Q: A tryptophan sits among phenylalanines in the helical part of this site. The target is a DUF3301 domain-containing protein from Saccharospirillum, and the binder is an 80-residue helical minibinder.

Target sequence: MLSNETLILILVFAAFGAWFWHHLGIRQVALGHARRTLKEEGVQLLDQSIILARIRPCRSDETLFAFKRYYQFEFTSIGDRRFLGWVIMVGRKLEKVEMQPYNERNWLQ

Starting binder: DLKELLAIQIRKFIRLIRIYAEFMRDLERYNEEAEENGTMGSEEYLRYFRRAVRYQLFLESEMARTALKMFVLIVQILAQ

Folding the sequences together gives this model.
């Protein structure tokens, strides 16, 4: 026998479980983007980890509602200096990857 | 009693959500201050960043573990 309270608890748990699974999946996608970008740039991701620094609701081209997630990571260049980078996700889609200036090529002007 | 055990896990999970929300607000505030002060690349900030990474992963791990315990308990209750 299912009371209204029991039914509500099951629905809330199911909804939250689905959200949590979705949240964990997006972190892994963001980490993959960071690894790929850093490999292409010839620099190294420190600690193989990424942190969710900010999450905001936003509108998406595919839906009226999505979440914009700002992930932050740490990487190193040839000089052993440590730098920060960001992966910005809208839903499951990559919006962009940003990196602090880590070599002088970016300042030749 | 299985229902009592489930209630304990639910209360723990709610507490973890509140702690996580507070952490995210504190992290956001700290990052805003670091951007304003230009300290995003300092040794102090990077030390904080590494601690924050570990803490966020810890909280998410505890939330996942608690959710798993709740799932097992719900299945056991439904199997009665």
């Amino acid at each position: 026998m299912l009371s209204n309270e029991t039914l509500i608890l099951i629905l809330v748990f199911a909804a939250f479980g689905a959200w949590f699974w979705h949240h964990l999946g997006i972190r892994q996608v963001a980490l993959g983007h960071a690894r790929r970008t850093l490999k292409e740039e010839g620099v190294q991701l420190l600690d193989q980890s990424i942190i969710l620094a900010r999450i905001r609701p936003c509108r998406s081209d595919e839906t009226l509602f999505a979440f914009k997630r700002y992930y932050q990571f740490e990487f190193t260049s040839i000089g052993d200096r440590r730098f920060l980078g960001w992966v910005i996700m809208v839903g499951r889609k990559l919006e962009k990857v940003e990196m602090q200036p880590y070599n002088e090529r970016n300042w030749l002007q | 009693d299985l229902k009592e055990l489930l209630a304990i896990q639910i209360r723990k999970f709610i507490r973890l959500i509140r702690i996580y929300a507070e952490f995210m607000r504190d992290l956001e505030r700290y990052n805003e201050e670091a951007e304003e002060n230009g300290t995003m690349g300092s040794e102090e900030y990077l030390r904080y960043f590494r601690r924050a990474v570990r803490y966020q992963l810890f909280l998410e791990s505890e939330m996942a573990r608690t959710a798993l315990k709740m799932f097992v308990l719900i299945v056991q209750i439904l199997a009665q």

How firm is the evidence?

A: Every structure and outcome here is a model prediction, so experiments might show different effects.

Q: The first candidate changes Leu46 to Gln and Phe49 to Arg in the binder's second helix. Leu46 rests against target Arg82, and Phe49 against target Ile51, Gln72 and Phe73. Does this disrupt association?

A: No, association is predicted to improve, and this becomes the incumbent. Gln46 only grazes target Glu74 and Arg82. Arg49 hydrogen-bonds to target Gln72, including its backbone, lies against Phe73 and forms a salt bridge with Glu74. That polar fit may help, but the edits come together, so neither can be credited alone.

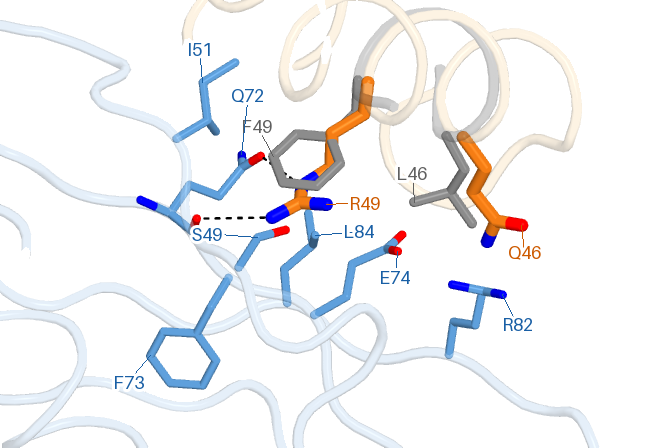
Leu46 to Gln and Phe49 to Arg near target Gln72, Glu74 and Arg82, with old side chains gray, new ones orange and target residues blue. Each close-up shows one of several predicted models, with close polar atoms joined by dashes; only those that persist from model to model count as bonds in the text.

Q: Glu28, in the binder's first helix, touches target Arg54 and forms a salt bridge with Arg56. Does Glu28 to Gln hurt binding?

A: No, predicted binding is essentially unchanged, so the incumbent stays. Gln28 keeps the Arg54 contact and trades the salt bridge for a hydrogen bond to the backbone of target Ile55, which may compensate.

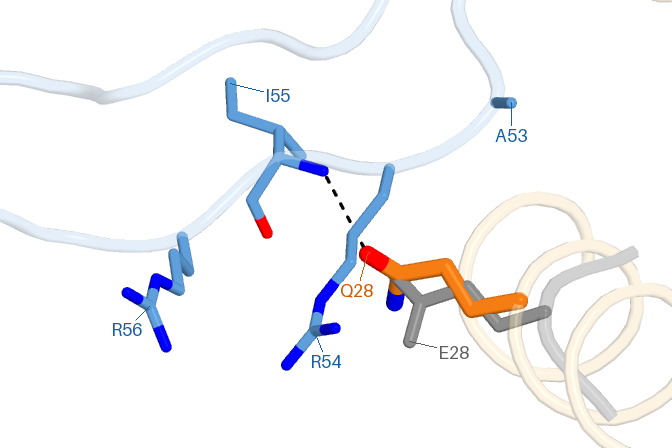
Glu28 to Gln beside target Arg54, Ile55 and Arg56.

Q: Val53, in the binder's second helix, sits against Ile51 on a target strand. Is the Val53 to Leu version a better binder?

A: No, they are predicted to be on par. Leu53 meets the same isoleucine, so the extra carbon apparently adds little.

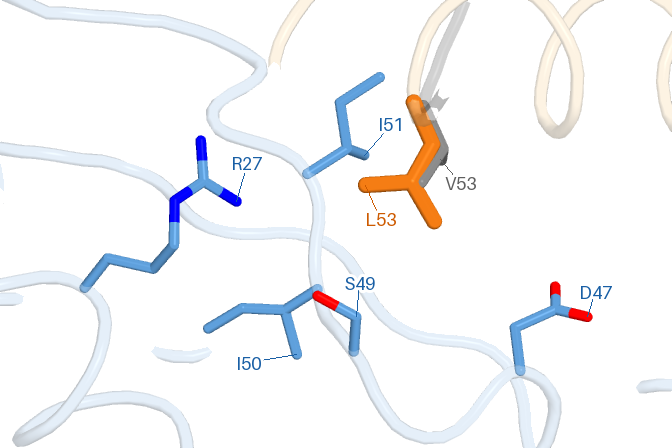
Val53 to Leu beside target Ile51.

Q: Glu32, in the binder's first helix, forms a salt bridge with target Arg54. Does Glu32 to Gln disrupt association?

A: No, modelled association is unaffected. Gln32 makes no lasting contact, but binder Glu28 picks up the bridge to Arg54, so one acid seems to cover for the other.

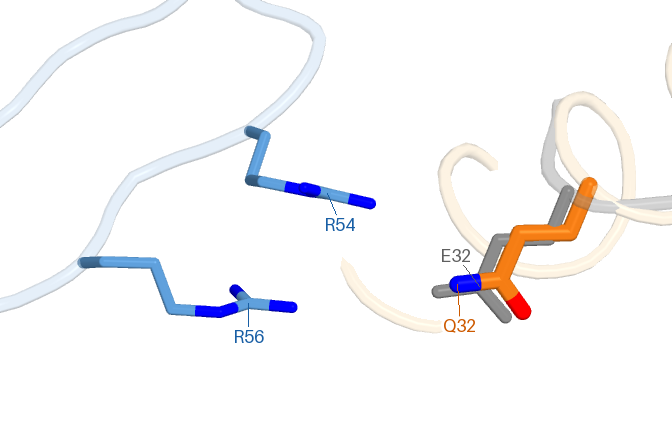
Glu32 to Gln near target Arg54 and Arg56.

Q: Gln56, midway along the binder's second helix, lies against target Leu52 and hydrogen-bonds to its backbone and to target Arg27. Does Gln56 to Trp hurt binding?

A: Yes, it is predicted to hurt badly. The complex cannot be placed with confidence, so any new contacts are unknown. A bulky indole probably cannot reproduce the amide's hydrogen bonds, and may crowd the site.

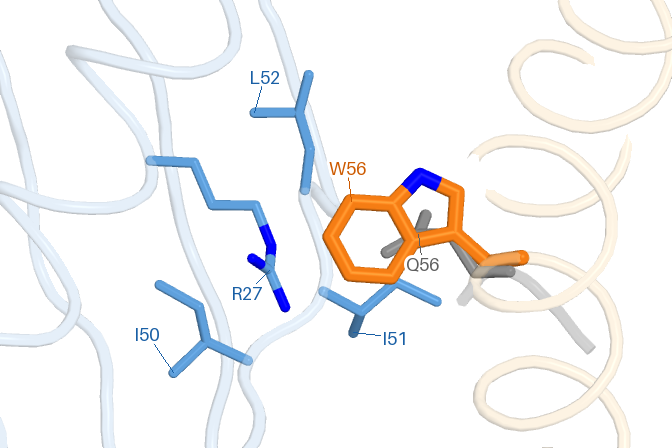
Gln56 to Trp with target Arg27, Ile51 and Leu52.

Q: Phe23, in the binder's first helix, has no consistent contact with the target. Does Phe23 to Met make a better binder?

A: No, the two are expected to bind about equally. Met23 also stays clear of the target, which probably explains the indifference.

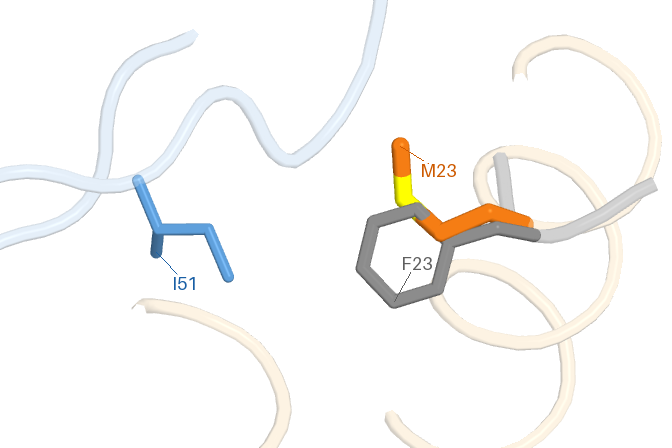
Phe23 to Met, shown with target Ile51.

Q: Binder Arg49 hydrogen-bonds to target Gln72, touches Phe73 and pairs with Glu74. Does Arg49 to Lys disrupt association?

A: Yes, predicted association weakens, and the edit is dropped. Lys49 touches target Ile51 and Glu74 without the hydrogen bonds or salt bridge. Positive charge alone evidently does not recreate arginine's interactions.

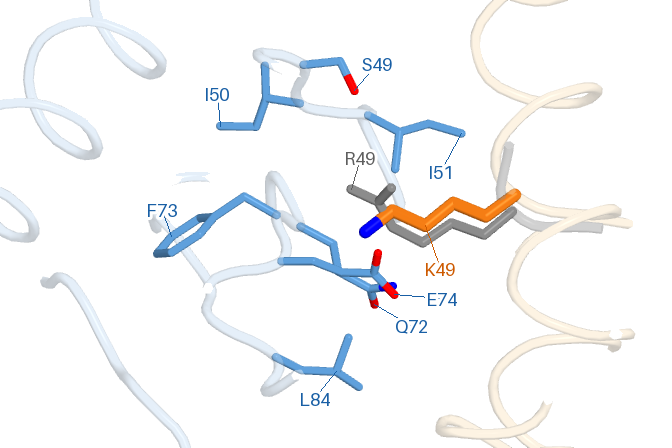
Arg49 to Lys among target Ile51, Gln72, Phe73 and Glu74.

Q: Does replacing that same binder residue, Arg49 to Leu, hurt binding?

A: No, computed binding is essentially unchanged, and Arg49 stays. Leu49 touches target Ile51 and Glu74 just as lysine does, so the contacts do not explain the difference. Arginine's polar network appears dispensable. Perhaps leucine covers this surface without the cost of partly burying an unpaired charge.

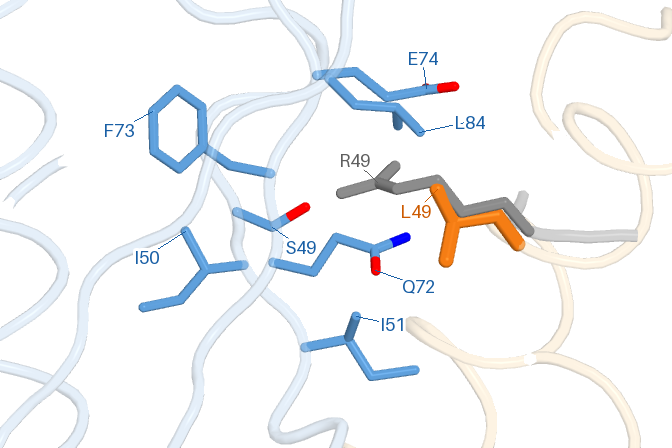
Arg49 to Leu among target Ile51, Gln72, Phe73 and Glu74.

Q: Glu60, in the binder's second helix, touches Leu24 and forms a salt bridge with Arg27 in the target's helical region. Is the Glu60 to Asp version a better binder?

A: No, it is predicted to be poorer. Asp60 still touches Leu24 but loses the bridge, probably because it is one methylene too short.

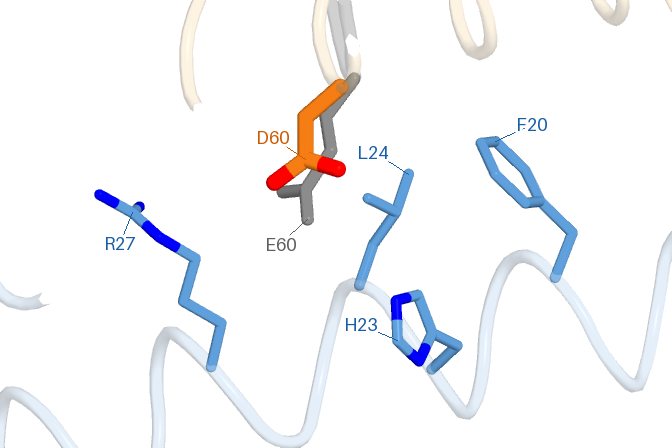
Glu60 to Asp near target Leu24 and Arg27.

Q: Met63, a turn further along the binder, leans on target Phe20. Does Met63 to Ile disrupt association?

A: No, the prediction is stronger association, making this the incumbent. Ile63 keeps the Phe20 contact, and the binder's Phe13 now meets the target's own Phe13. A less flexible hydrophobic side chain may seat better against the ring.

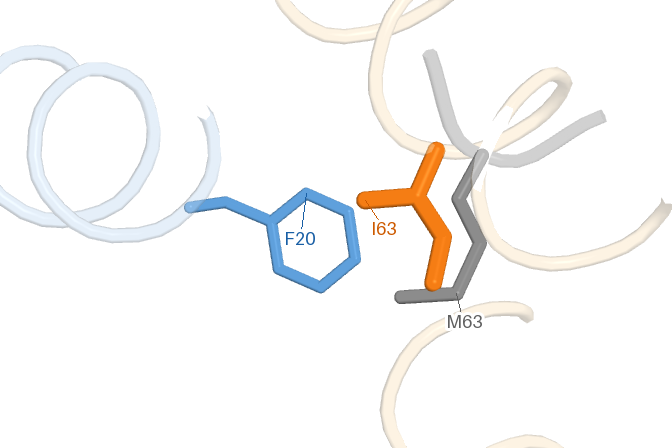
Met63 to Ile against target Phe20.

Q: With Ile63 in place, binder Glu60 touches target Phe20 and Leu24 and pairs with Arg27. Does Glu60 to Asp hurt binding in this setting?

A: Yes, predicted binding suffers again. Asp60 retains only Leu24, supporting the idea that reach matters here.

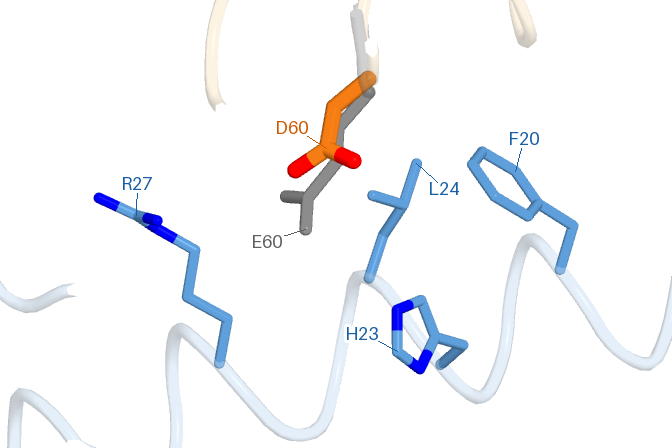
Glu60 to Asp near target Phe20, Leu24 and Arg27.

Q: Leu57, in the binder's second helix, lies against target Arg27. Does Leu57 to Val give a better binder?

A: No, a poorer one is predicted. Val57 scarcely reaches Arg27. Leucine probably covers the arginine's hydrocarbon stem better, and it also suits a helix better than valine does.

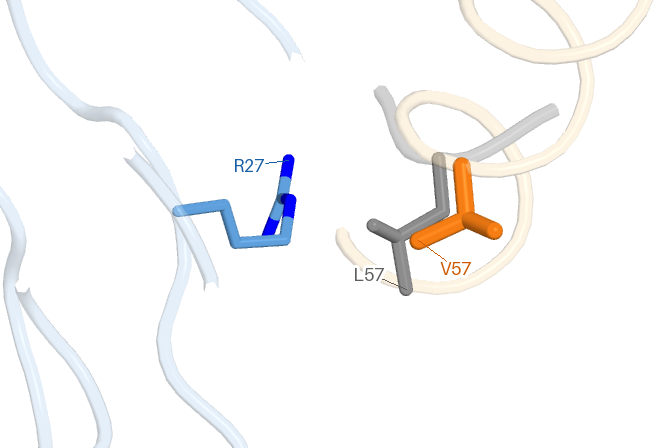
Leu57 to Val beside target Arg27.

Q: Leu78, near the binder's C-terminus, touches target Leu2. Does Leu78 to Phe disrupt association?

A: No, association is expected to stay about the same, so Leu78 remains. Phe78 reaches target Leu2, Thr6 and Ile10, but binder Ile10 and Phe13 lose target Phe13, and binder Met40 loses target Leu84. The gains and losses may cancel.

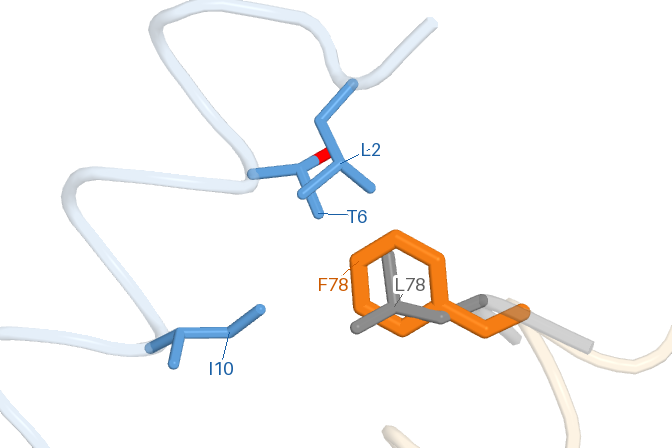
Leu78 to Phe near target Leu2, Thr6 and Ile10, with the old binder laid onto the new pose.

Q: Another candidate combines Glu32 to Ile with Arg49 to Lys in the binder. The old residues pair with target Arg54 and Glu74 respectively, and Arg49 also hydrogen-bonds to Gln72. Does this hurt binding?

A: Yes, modelled binding is weaker. Ile32 has no stable contact, binder Glu28 again takes over target Arg54, and Lys49 merely touches target Gln72. The lysine could account for this, given its earlier result alone, but the isoleucine's share is unknown.

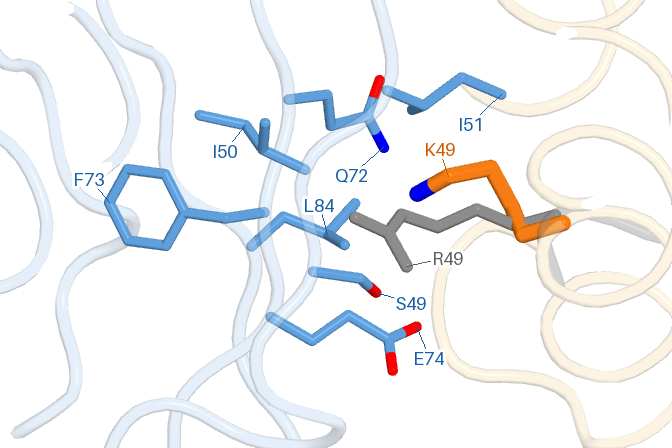
Arg49 to Lys among target Gln72, Phe73 and Glu74.

Q: Now take Phe13 to Val with Gln56 to Met. Phe13, in the binder's first helix, touches target Phe13 and Phe16, while Gln56 hydrogen-bonds to target Arg27 and the Leu52 backbone. Is this version a better binder?

A: No, it is predicted to be far poorer. Val13 loses the aromatic contacts, and Met56 touches target Ile51 without either hydrogen bond. Binder Arg49 also loses a hydrogen bond to target Gln72, and binder Leu57 leaves target Arg27. Either edit could be responsible, or both.

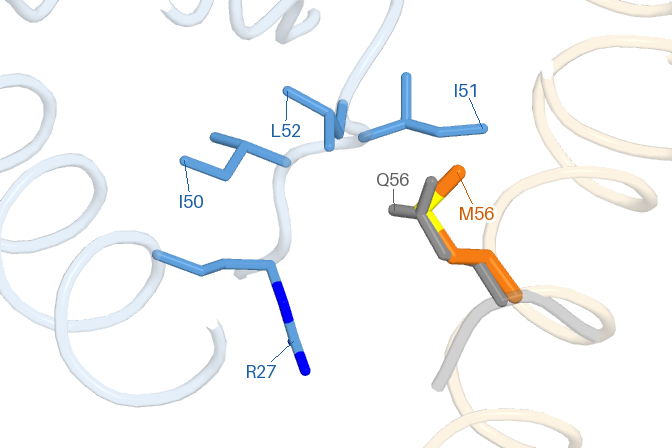
Gln56 to Met with target Arg27, Ile51 and Leu52.

Q: Binder Arg49 pairs with target Glu74, and binder Glu60 with target Arg27. Does Arg49 to Val together with Glu60 to Val disrupt association?

A: Yes, severe disruption is predicted, with no trustworthy arrangement from which to read contacts. Valine is short, uncharged and can form neither bridge. That fits the aspartate results at position 60, though these two edits cannot be separated.

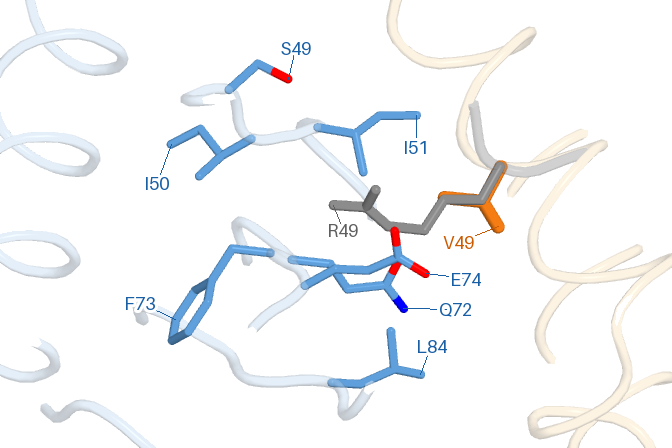
Arg49 to Val near target Ile51, Gln72 and Glu74, with the variant laid onto the earlier design's pose.

Q: Binder Gln46 only brushes target Glu74 and Arg82. Does Gln46 to Phe hurt binding?

A: No, it is predicted to help, and the edit is kept. Phe46 lies against target Glu74, Arg82 and Leu84, and binder Arg49 gains a hydrogen bond to the backbone of target Ser49. The broad ring probably covers the leucine and the nonpolar stems of the charged residues better than glutamine can.

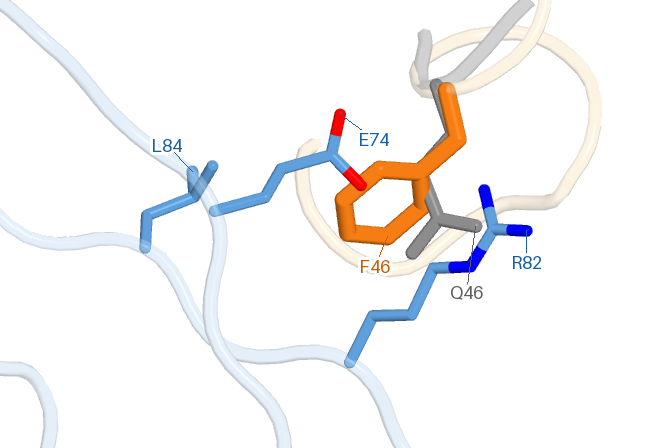
Gln46 to Phe against target Glu74, Arg82 and Leu84.

Q: Which design is best overall?

A: That last candidate, which differs from the start by Leu46 to Phe, Phe49 to Arg and Met63 to Ile. It is predicted to bind far better than the start, with a confidently modelled interface.

Final binder: DLKELLAIQIRKFIRLIRIYAEFMRDLERYNEEAEENGTMGSEEYFRYRRRAVRYQLFLESEIARTALKMFVLIVQILAQ

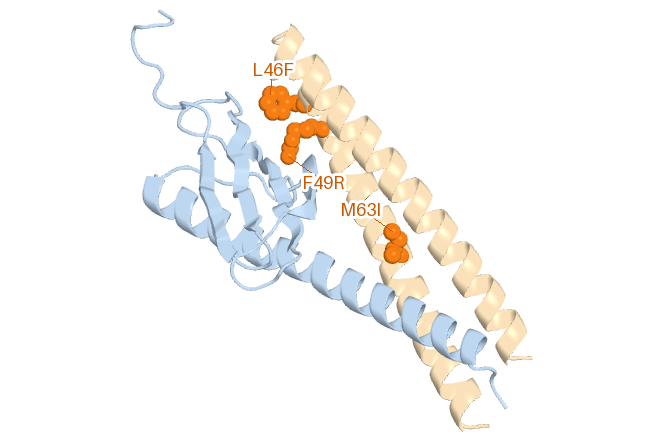
The whole final complex, with the target pale blue, the binder pale orange and side chains that differ from the start as orange spheres.

Q: What does this target want from a binder?

A: The predictions favor a polar center with well-fitted packing on either side. At the center, binder Gln56 hydrogen-bonds to target Arg27 and the Leu52 backbone, binder Glu60 is long enough to pair with that arginine, and binder position 57 prefers leucine to valine.

Along the target's helical face, they favor isoleucine over methionine at binder position 63, against target Phe20. Binder Phe13 covers target Phe16, and binder Phe71 meets target Trp21, though neither is tested alone. Over the target's strands, they favor phenylalanine at binder position 46 and arginine at 49, where leucine does about as well.

The single edits at binder positions 23, 28, 32, 53 and 78 make little predicted difference. The changes to avoid are lysine at 49, tryptophan at 56 and shorter side chains at 57 or 60, along with the pairings of Val13 with Met56 and Val49 with Val60.